A nanobody against a cyanobacterial single-stranded DNA-binding protein

The chemical problem at this site is to cover a stretch of exposed strands and adjoining loops where nonpolar side chains lie among arginines, glutamates and backbone polar groups. A binder has to bury the greasy parts while finding partners for the polar groups it takes away from water. The target is a single-stranded DNA-binding protein from Cyanophyceae, and the binder is a 123-residue nanobody.

Target sequence: MNNVMIIGHLGGDPEVKYFESGACTSRMLVYLNERYMKNGERQESTHRIPVEVWGKSAEYVANYLRQGSHVAVMGSLTEARWTDQATGENRSRLMVKALRVDNLTPKAGDQANDDNDGYEDEEF

Starting nanobody: QVQLVESGGGLAKPGGSLRLSCVATGTLLSKYDAGWYRQAPGKDRELVAEILVIGTTLYADSVKGRFTISRDDAKNAVYLQMSDLKSEDTAVYYCNIIDPFAEMFSGSRVEYWGQGTRVTVSS

Backbone model:
Amino acid sequence: MNNVMIIGHLGGDPEVKYFESGACTSRMLVYLNERYMKNGERQESTHRIPVEVWGKSAEYVANYLRQGSHVAVMGSLTEARWTDQATGENRSRLMVKALRVDNLTPKAGDQANDDNDGYEDEEF
Amino acid sequence: QVQLVESGGGLAKPGGSLRLSCVATGTLLSKYDAGWYRQAPGKDRELVAEILVIGTTLYADSVKGRFTISRDDAKNAVYLQMSDLKSEDTAVYYCNIIDPFAEMFSGSRVEYWGQGTRVTVSS
């Protein structure tokens, strides 16, 4: 079983790439905020999660999501590998290969639906 | 072509305040994680404060409650408001930006530094 579900905000516009094969991918950074208590004080940490999506979802992401978009991502962990251009070293990093990306950003004018309790944190 | 220009350093008395500014040209600061670092004579450069692209701020323990980092995307600038200054805050302060996308997806670290602005706190 390899399942990841995250909710967060895009740190920048998605980057789309088209390959000669006709394949399409989009990459985005999803920022996750985590709030917790330490020694009686509220703390906050932020995690940057690299996400890659392929196919029609990649086109959707590239066309409709922007820096600051609120998203839900469902997918799996994968290992991305590359060679560091500056040093020549082989590098690797875990990332999310998205199967689904939902846009949770409220539309302008939908205040009645999202004018909830003034509650801002997302449950972890 | 990306340039960061710091200003606002100078002399201050203990307990005083200074406001550092960092203005970027050649890029939009809104796409970078930004920060202030400092280096005292004979010491390593250390992180003072950071403001992420989503607005989250991080502070070194030594400056928490005294310093505030902020950004103004319309002015393409990052600021460090320093209050309750101490002699230990004497250093050259550097503005830094890092492309978080390049960091997380490529093997290249894309970052830029300003030239530094000196802050001296003495009685």

Numbering runs sequentially along each chain and follows no antibody scheme. The structures are computed, and every effect comes from comparing predicted interfaces, with nothing measured.

In the starting model, the nanobody's CDR1 uses Asp33 to reach target Tyr31 and Arg48, and the backbone of Ser30 to reach target Gln67. CDR2 lies against target Gly11, Tyr31 and Thr46. CDR3 spreads over the target strands around Arg27, Met28, Leu29 and Pro50, and its Glu103 forms a salt bridge with target Arg48. Every swap below is made in the nanobody, starting from the best design so far.

Round 1. Leu58His changes a CDR2 residue that has no consistent contact with the target. Relative to the starting design, the swap is predicted to make the interaction stronger, and it is kept. The histidine hydrogen-bonds to target Thr46, and the binder's Asp33 now also rests against target Tyr31. The likely advantage is that an imidazole can engage a threonine hydroxyl, which leucine cannot do.

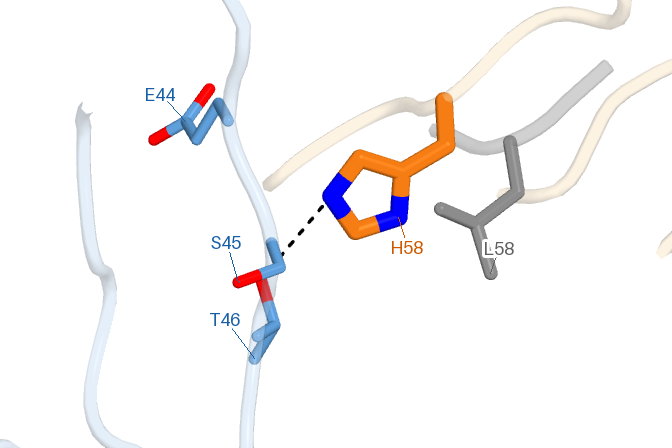
Leu58His beside target Glu44, Ser45 and Thr46, with the old side chain in gray, the new one in orange and target residues in blue. The close-ups each come from a single predicted structure, whose polar contacts are dashed; the description keeps to bonds found in a majority of the models.

Round 2. Val53Thr/Phe101Leu alters a CDR2 valine lying against target Gly11 and Tyr31, and a CDR3 ring lying against target Glu15, Arg27 and Met28. This variant is predicted to bind more loosely than the best design so far, and it is dropped. Thr53 adds hydrogen bonds to the target's Gly11 backbone and Gln67, while Leu101 keeps Glu15 and Met28 but trades Arg27 for Leu29. Losing a flat ring against the arginine could be the cost, though this round alone cannot separate the swaps.

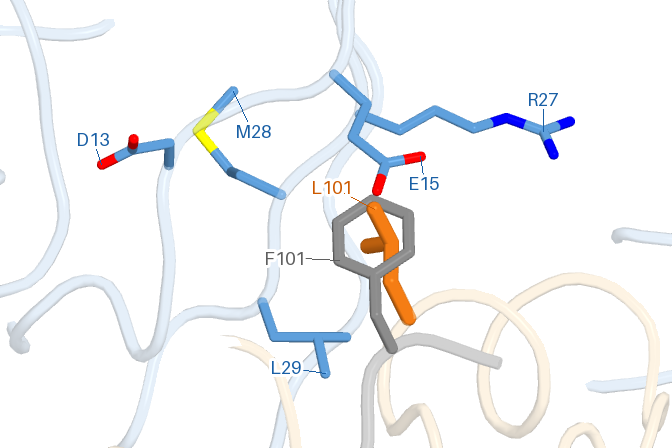
Phe101Leu with target Asp13, Glu15, Arg27, Met28 and Leu29.

Round 3. Asp33Ser/Leu52Tyr/Phe105Leu involves all three CDRs. Asp33 holds target Tyr31 and Arg48, Leu52 sits on target Tyr31 and Thr46, and Phe105 nestles among target Arg27, Met28, Leu29, Pro50, Val51 and Met95. As far as predicted binding goes, the combination is highly detrimental, and it is discarded. The model cannot place this variant reliably, so there are no new contacts to read. Removing a charge, enlarging a packed side chain and shrinking another could each contribute.

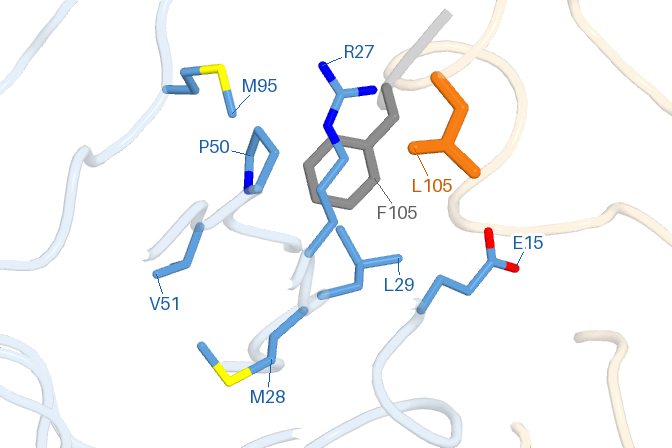
Phe105Leu, laid onto the earlier design's pose, with target Arg27, Met28, Leu29, Pro50, Val51 and Met95.

Round 4. Glu103Asp shortens a CDR3 acid whose contact, in the current model, is a backbone hydrogen bond to target Arg93. Relative to the best design so far, the predicted interaction is neither stronger nor weaker, so the glutamate stays. Asp103 makes the same bond, although the binder's Ser106 loses its backbone bond to target Trp82. A main-chain contact probably cares little about the length of the side chain.

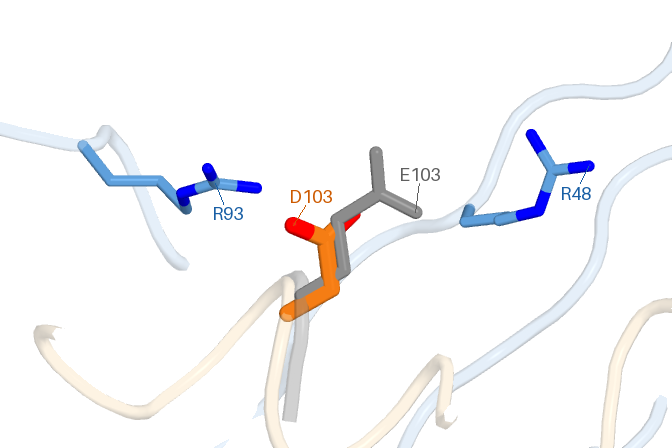
Glu103Asp with target Arg48 and Arg93.

Round 5. Thr56Asp/Met104Ala/Gly107Asn changes one CDR2 and two CDR3 positions. Thr56 only grazes target Asn33, Glu44 and Thr46, and Gly107 grazes target Trp82. Met104 lies across target Leu29, Arg48, Pro50 and Arg93. The variant is expected to bind more loosely and is not kept. The pose shifts, with Asp56 hydrogen-bonding to target Asn33 but sitting near the like charge of Glu44, and Asn107 resting on Trp82. Ala104 retains only Leu29 and the backbone bond to Arg93, and the binder's Phe105 slips off target Val51 and Met95. Charge repulsion and lost nonpolar packing are both plausible causes.

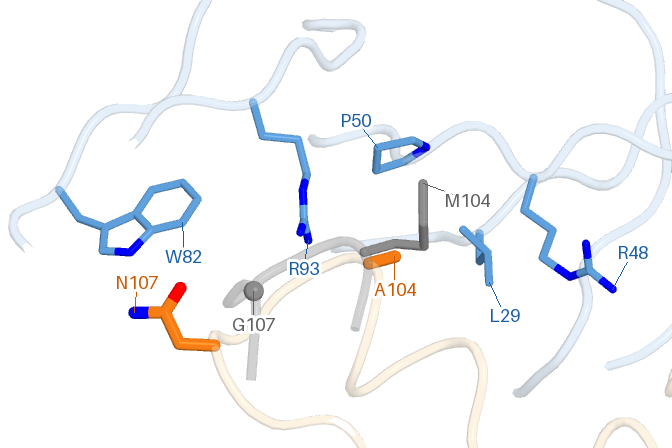
Met104Ala and Gly107Asn with target Leu29, Arg48, Pro50, Trp82 and Arg93.

Round 6. Val53Thr now comes alone, replacing the valine against target Gly11 and Tyr31. For predicted binding the swap is beneficial, and it is carried forward. Thr53 still sits on target Gly11, hydrogen-bonds to that residue's backbone, and uses its own backbone to bond to target Gln67. Threonine has nearly the shape of valine, so it probably satisfies an exposed backbone group without needing more room. This also points to Phe101Leu as the liability in round 2.

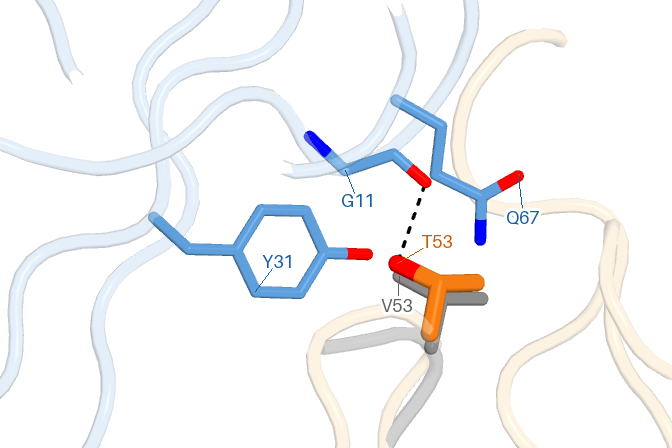
Val53Thr with target Gly11, Tyr31 and Gln67.

Round 7. Leu52Asn/Phe105Tyr adds polarity to the leucine on target Tyr31 and Thr46, and to the ring surrounded by target Arg27, Met28, Leu29, Pro50, Val51 and Met95. Relative to the best design so far, the pair makes the predicted interaction much weaker, and it is dropped. Asn52 keeps only Tyr31. Tyr105 hydrogen-bonds to the backbone of Met28 and Val51 but no longer lies against Leu29, Val51 or Met95. The binder's His58 also loses its bond to target Thr46. The new hydrogen bonds apparently do not repay the lost contacts, but either swap could be the main cause.

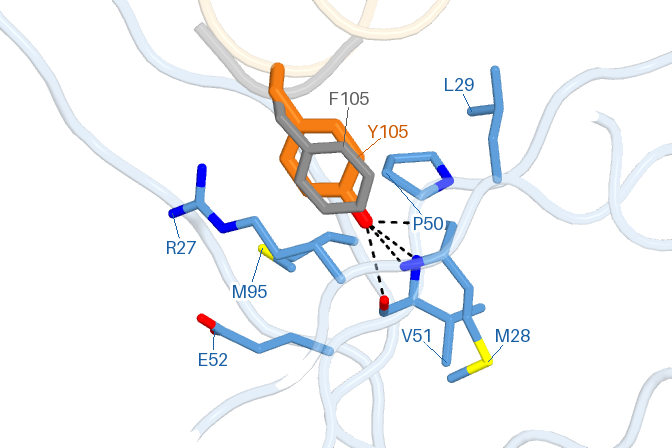
Phe105Tyr with target Arg27, Met28, Leu29, Pro50, Val51 and Met95.

Round 8. Pro100Met/Phe101Tyr changes neighbors in CDR3, where the proline touches target Leu29 and the ring touches target Glu15, Arg27, Met28 and Leu29. This version is predicted to bind more tightly and becomes the best design so far. Met100 lies along target Arg48, and Tyr101 hydrogen-bonds to the target backbone at Gly12, Asp13 and Leu29. The binder's Ile54 also picks up target His9. The gain could come from methionine covering the arginine's aliphatic stem, from the new hydroxyl, or from both.

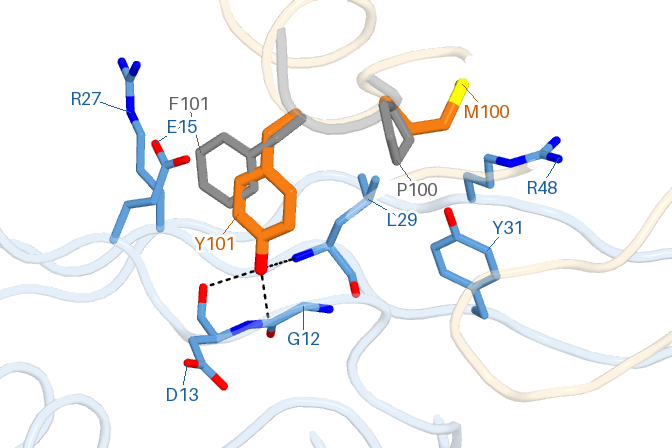
Pro100Met and Phe101Tyr with target Gly12, Asp13, Glu15, Arg27, Leu29 and Arg48.

Round 9. Ile54Val/Thr56Ile/Tyr101Phe trims the isoleucine on target His9 and Tyr31, replaces the threonine now bonded to target Asn33, and removes the hydroxyl that reaches the target backbone. As far as modelled binding goes, the set is neutral, and it is not adopted. Val54 keeps the same partners, Ile56 simply leans on Asn33, and Phe101 returns to Glu15, Arg27 and Met28. Unless the swaps offset one another, the hydrogen bonds from these threonine and tyrosine side chains are worth little.

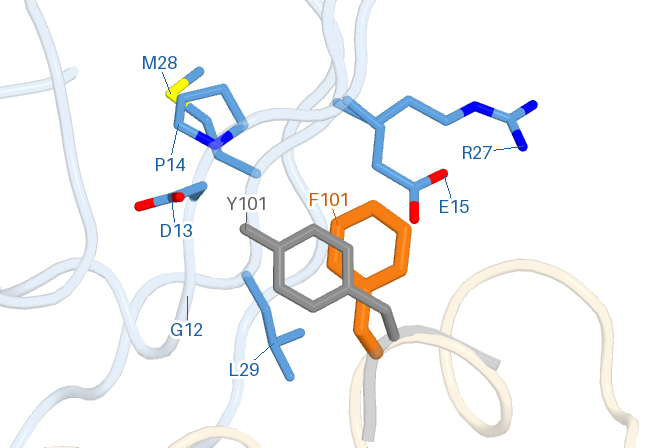
Tyr101Phe with target Gly12, Asp13, Glu15, Arg27, Met28 and Leu29.

Round 10. Glu50Arg/Leu52Ser/Ile54Leu falls entirely in CDR2. Glu50 is at the edge of contact with target Arg48, Leu52 covers target Tyr31 and Thr46, and Ile54 covers target His9 and Tyr31. Compared with the best design so far, the predicted interaction is far weaker, and the variant is discarded. No dependable binding pose emerges, so any explanation is a guess. An arginine near Arg48 could be repelled, and serine would leave much of Tyr31 uncovered. Every swap of Leu52 so far has accompanied a large loss, though always alongside other changes.

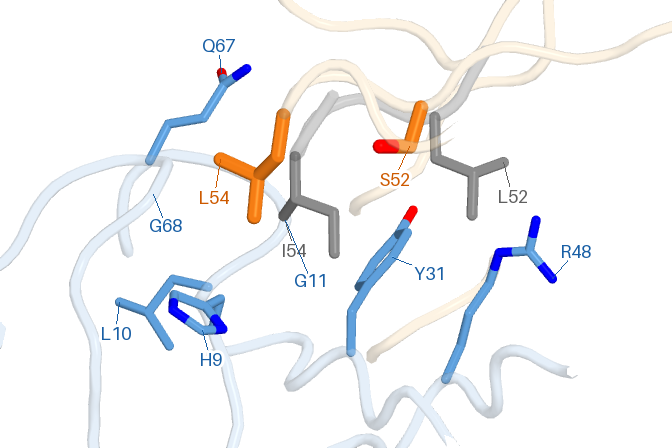
Ile54Leu and Leu52Ser, laid onto the earlier design's pose, with target His9, Gly11, Tyr31, Arg48 and Gln67.

Round 11. Ser30Arg lengthens a CDR1 residue that bonds to target Gln67 through its backbone. The variant is predicted to bind about as well as the best design so far, so serine stays. Arg30 keeps that bond, adds a side-chain bond to Gln67 and forms a salt bridge with target Asp13. These contacts may only just repay the cost of desolvating and ordering a long, flexible side chain.

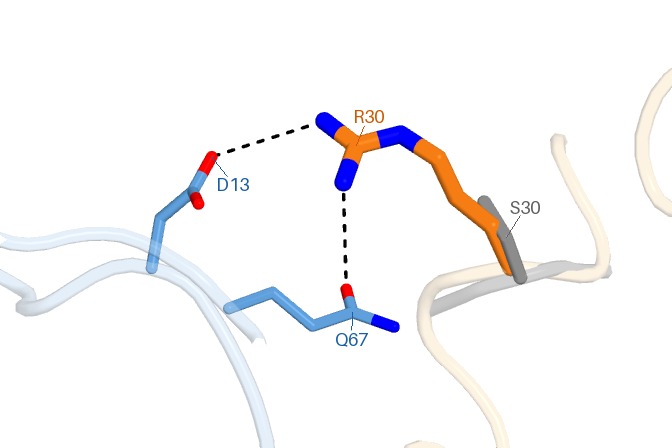
Ser30Arg with target Asp13 and Gln67.

Round 12. Tyr101Phe/Ala102Arg/Glu103Leu rewrites a run of CDR3. Tyr101 bonds to the target backbone at Gly12, Asp13 and Leu29, Ala102 has no regular partner, and Glu103 only brushes target Arg93. For predicted binding the combination is beneficial, and all three swaps are kept. Phe101 lies on target Glu15, Arg27 and Met28, Arg102 finds no lasting contact, and Leu103 makes a backbone bond to Arg93. The binder's Met104 loses touch with target Arg48. These contacts do not really explain the gain, which might reflect loop shape or overall charge. The tyrosine hydroxyl again looks dispensable.

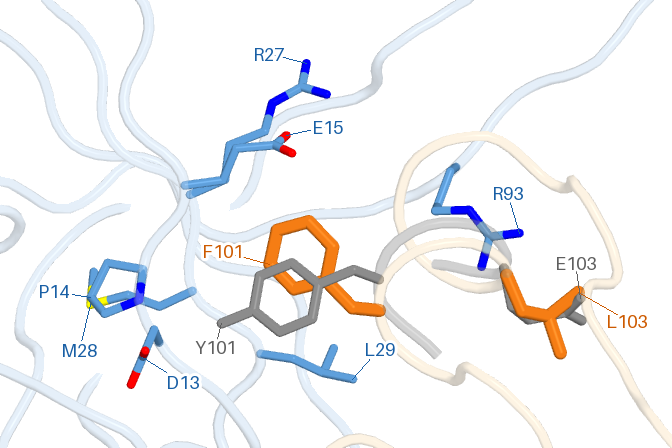
Tyr101Phe and Glu103Leu with target Asp13, Glu15, Arg27, Met28, Leu29 and Arg93.

Round 13. Phe105Trp enlarges the ring that sits among target Arg27, Met28, Pro50, Val51 and Met95. Relative to the best design so far, the modelled interaction is essentially unchanged, and phenylalanine is retained. Trp105 keeps most of that packing, extends to target Glu52 and hydrogen-bonds to the backbone of Met28. The site seems to have room for a larger aromatic group without rewarding it.

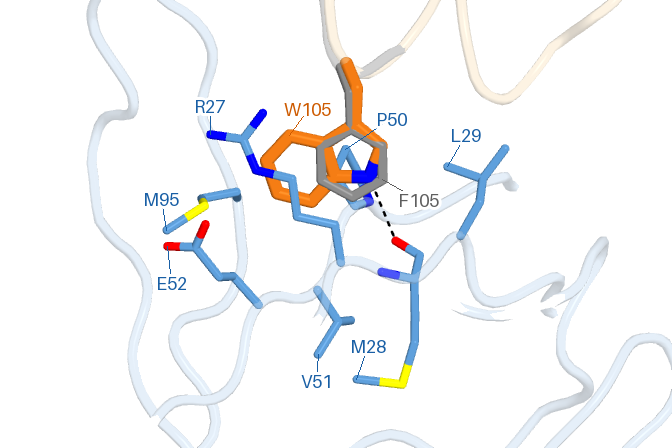
Phe105Trp with target Arg27, Met28, Pro50, Val51, Glu52 and Met95.

Round 14. Asp33Asn neutralizes the CDR1 residue that hydrogen-bonds to and rests against target Tyr31 while pairing with target Arg48. The variant is predicted to bind more loosely and is dropped. The asparagine keeps the Tyr31 hydrogen bond but loses the packing and the salt bridge. The binder's His58 also comes away from target Glu44 and Ser45, while Met100 and Met104 gain a little packing. Since amide and acid are almost the same size, the missing charge is the likely cause.

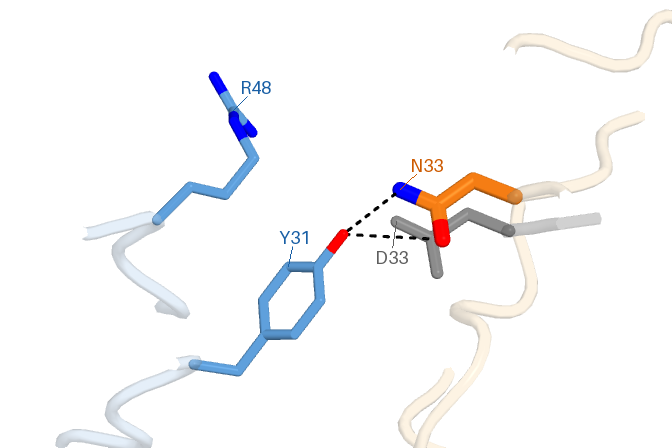
Asp33Asn with target Tyr31 and Arg48.

Round 15. Thr53Phe puts a ring in place of the threonine that bonds to the target's Gly11 backbone and to Gln67. As far as predicted binding goes, the swap is strongly detrimental, and it is not kept. Phe53 touches target His9, Leu10, Gly11, Tyr31 and Gln67, but the hydrogen bonds are gone and the binder's Ile54 loses His9. The ring probably crowds a spot that suits a small residue, and covers polar groups it cannot satisfy.

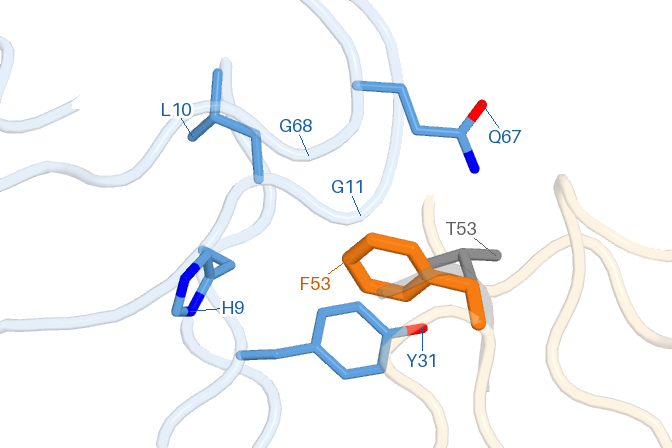
Thr53Phe with target His9, Leu10, Gly11, Tyr31 and Gln67.

The best design overall is the one from round 12, which differs from the start by Val53Thr/Leu58His/Pro100Met/Ala102Arg/Glu103Leu. Its interface is modelled with confidence, and it is predicted to bind far better than the starting nanobody.

Final nanobody: QVQLVESGGGLAKPGGSLRLSCVATGTLLSKYDAGWYRQAPGKDRELVAEILTIGTTHYADSVKGRFTISRDDAKNAVYLQMSDLKSEDTAVYYCNIIDMFRLMFSGSRVEYWGQGTRVTVSS

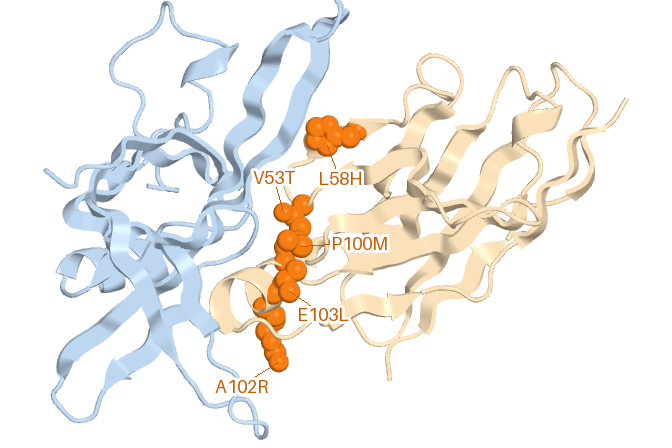
The whole final complex, with the target in pale blue, the binder in pale orange and the side chains that differ from the start as orange spheres.

The predictions favor a binder that pairs a few well-placed polar groups with broad nonpolar cover. The clearest preferences, each tested by a lone swap, are an acid at binder position 33 for target Arg48 and Tyr31, a small hydroxyl-bearing residue at 53 for the target's Gly11 backbone, and histidine at 58 for target Thr46. In CDR3 they favor aromatic rings at 101, against target Glu15 and Met28, and at 105, against target Arg27, Pro50 and Met95, with phenylalanine sufficient at both. On evidence from combined swaps, they also favor leucine at 52 over target Tyr31, methionine at 100 along target Arg48, and methionine at 104 over target Leu29 and Pro50. Binder positions 30 and 103 contribute through their backbones and tolerate different side chains.

The things to avoid, by the same predictions, are bulk at 53, loss of the charge at 33 and leucine in place of the ring at 101. Less certainly, so are polar replacements at 52, smaller side chains at 104 and 105, an acid near target Glu44 and a base at binder position 50 near target Arg48. An extra hydrogen bond or salt bridge does not by itself improve predicted binding here, and seems to help most when it comes with little change in size and leaves the surrounding packing largely intact.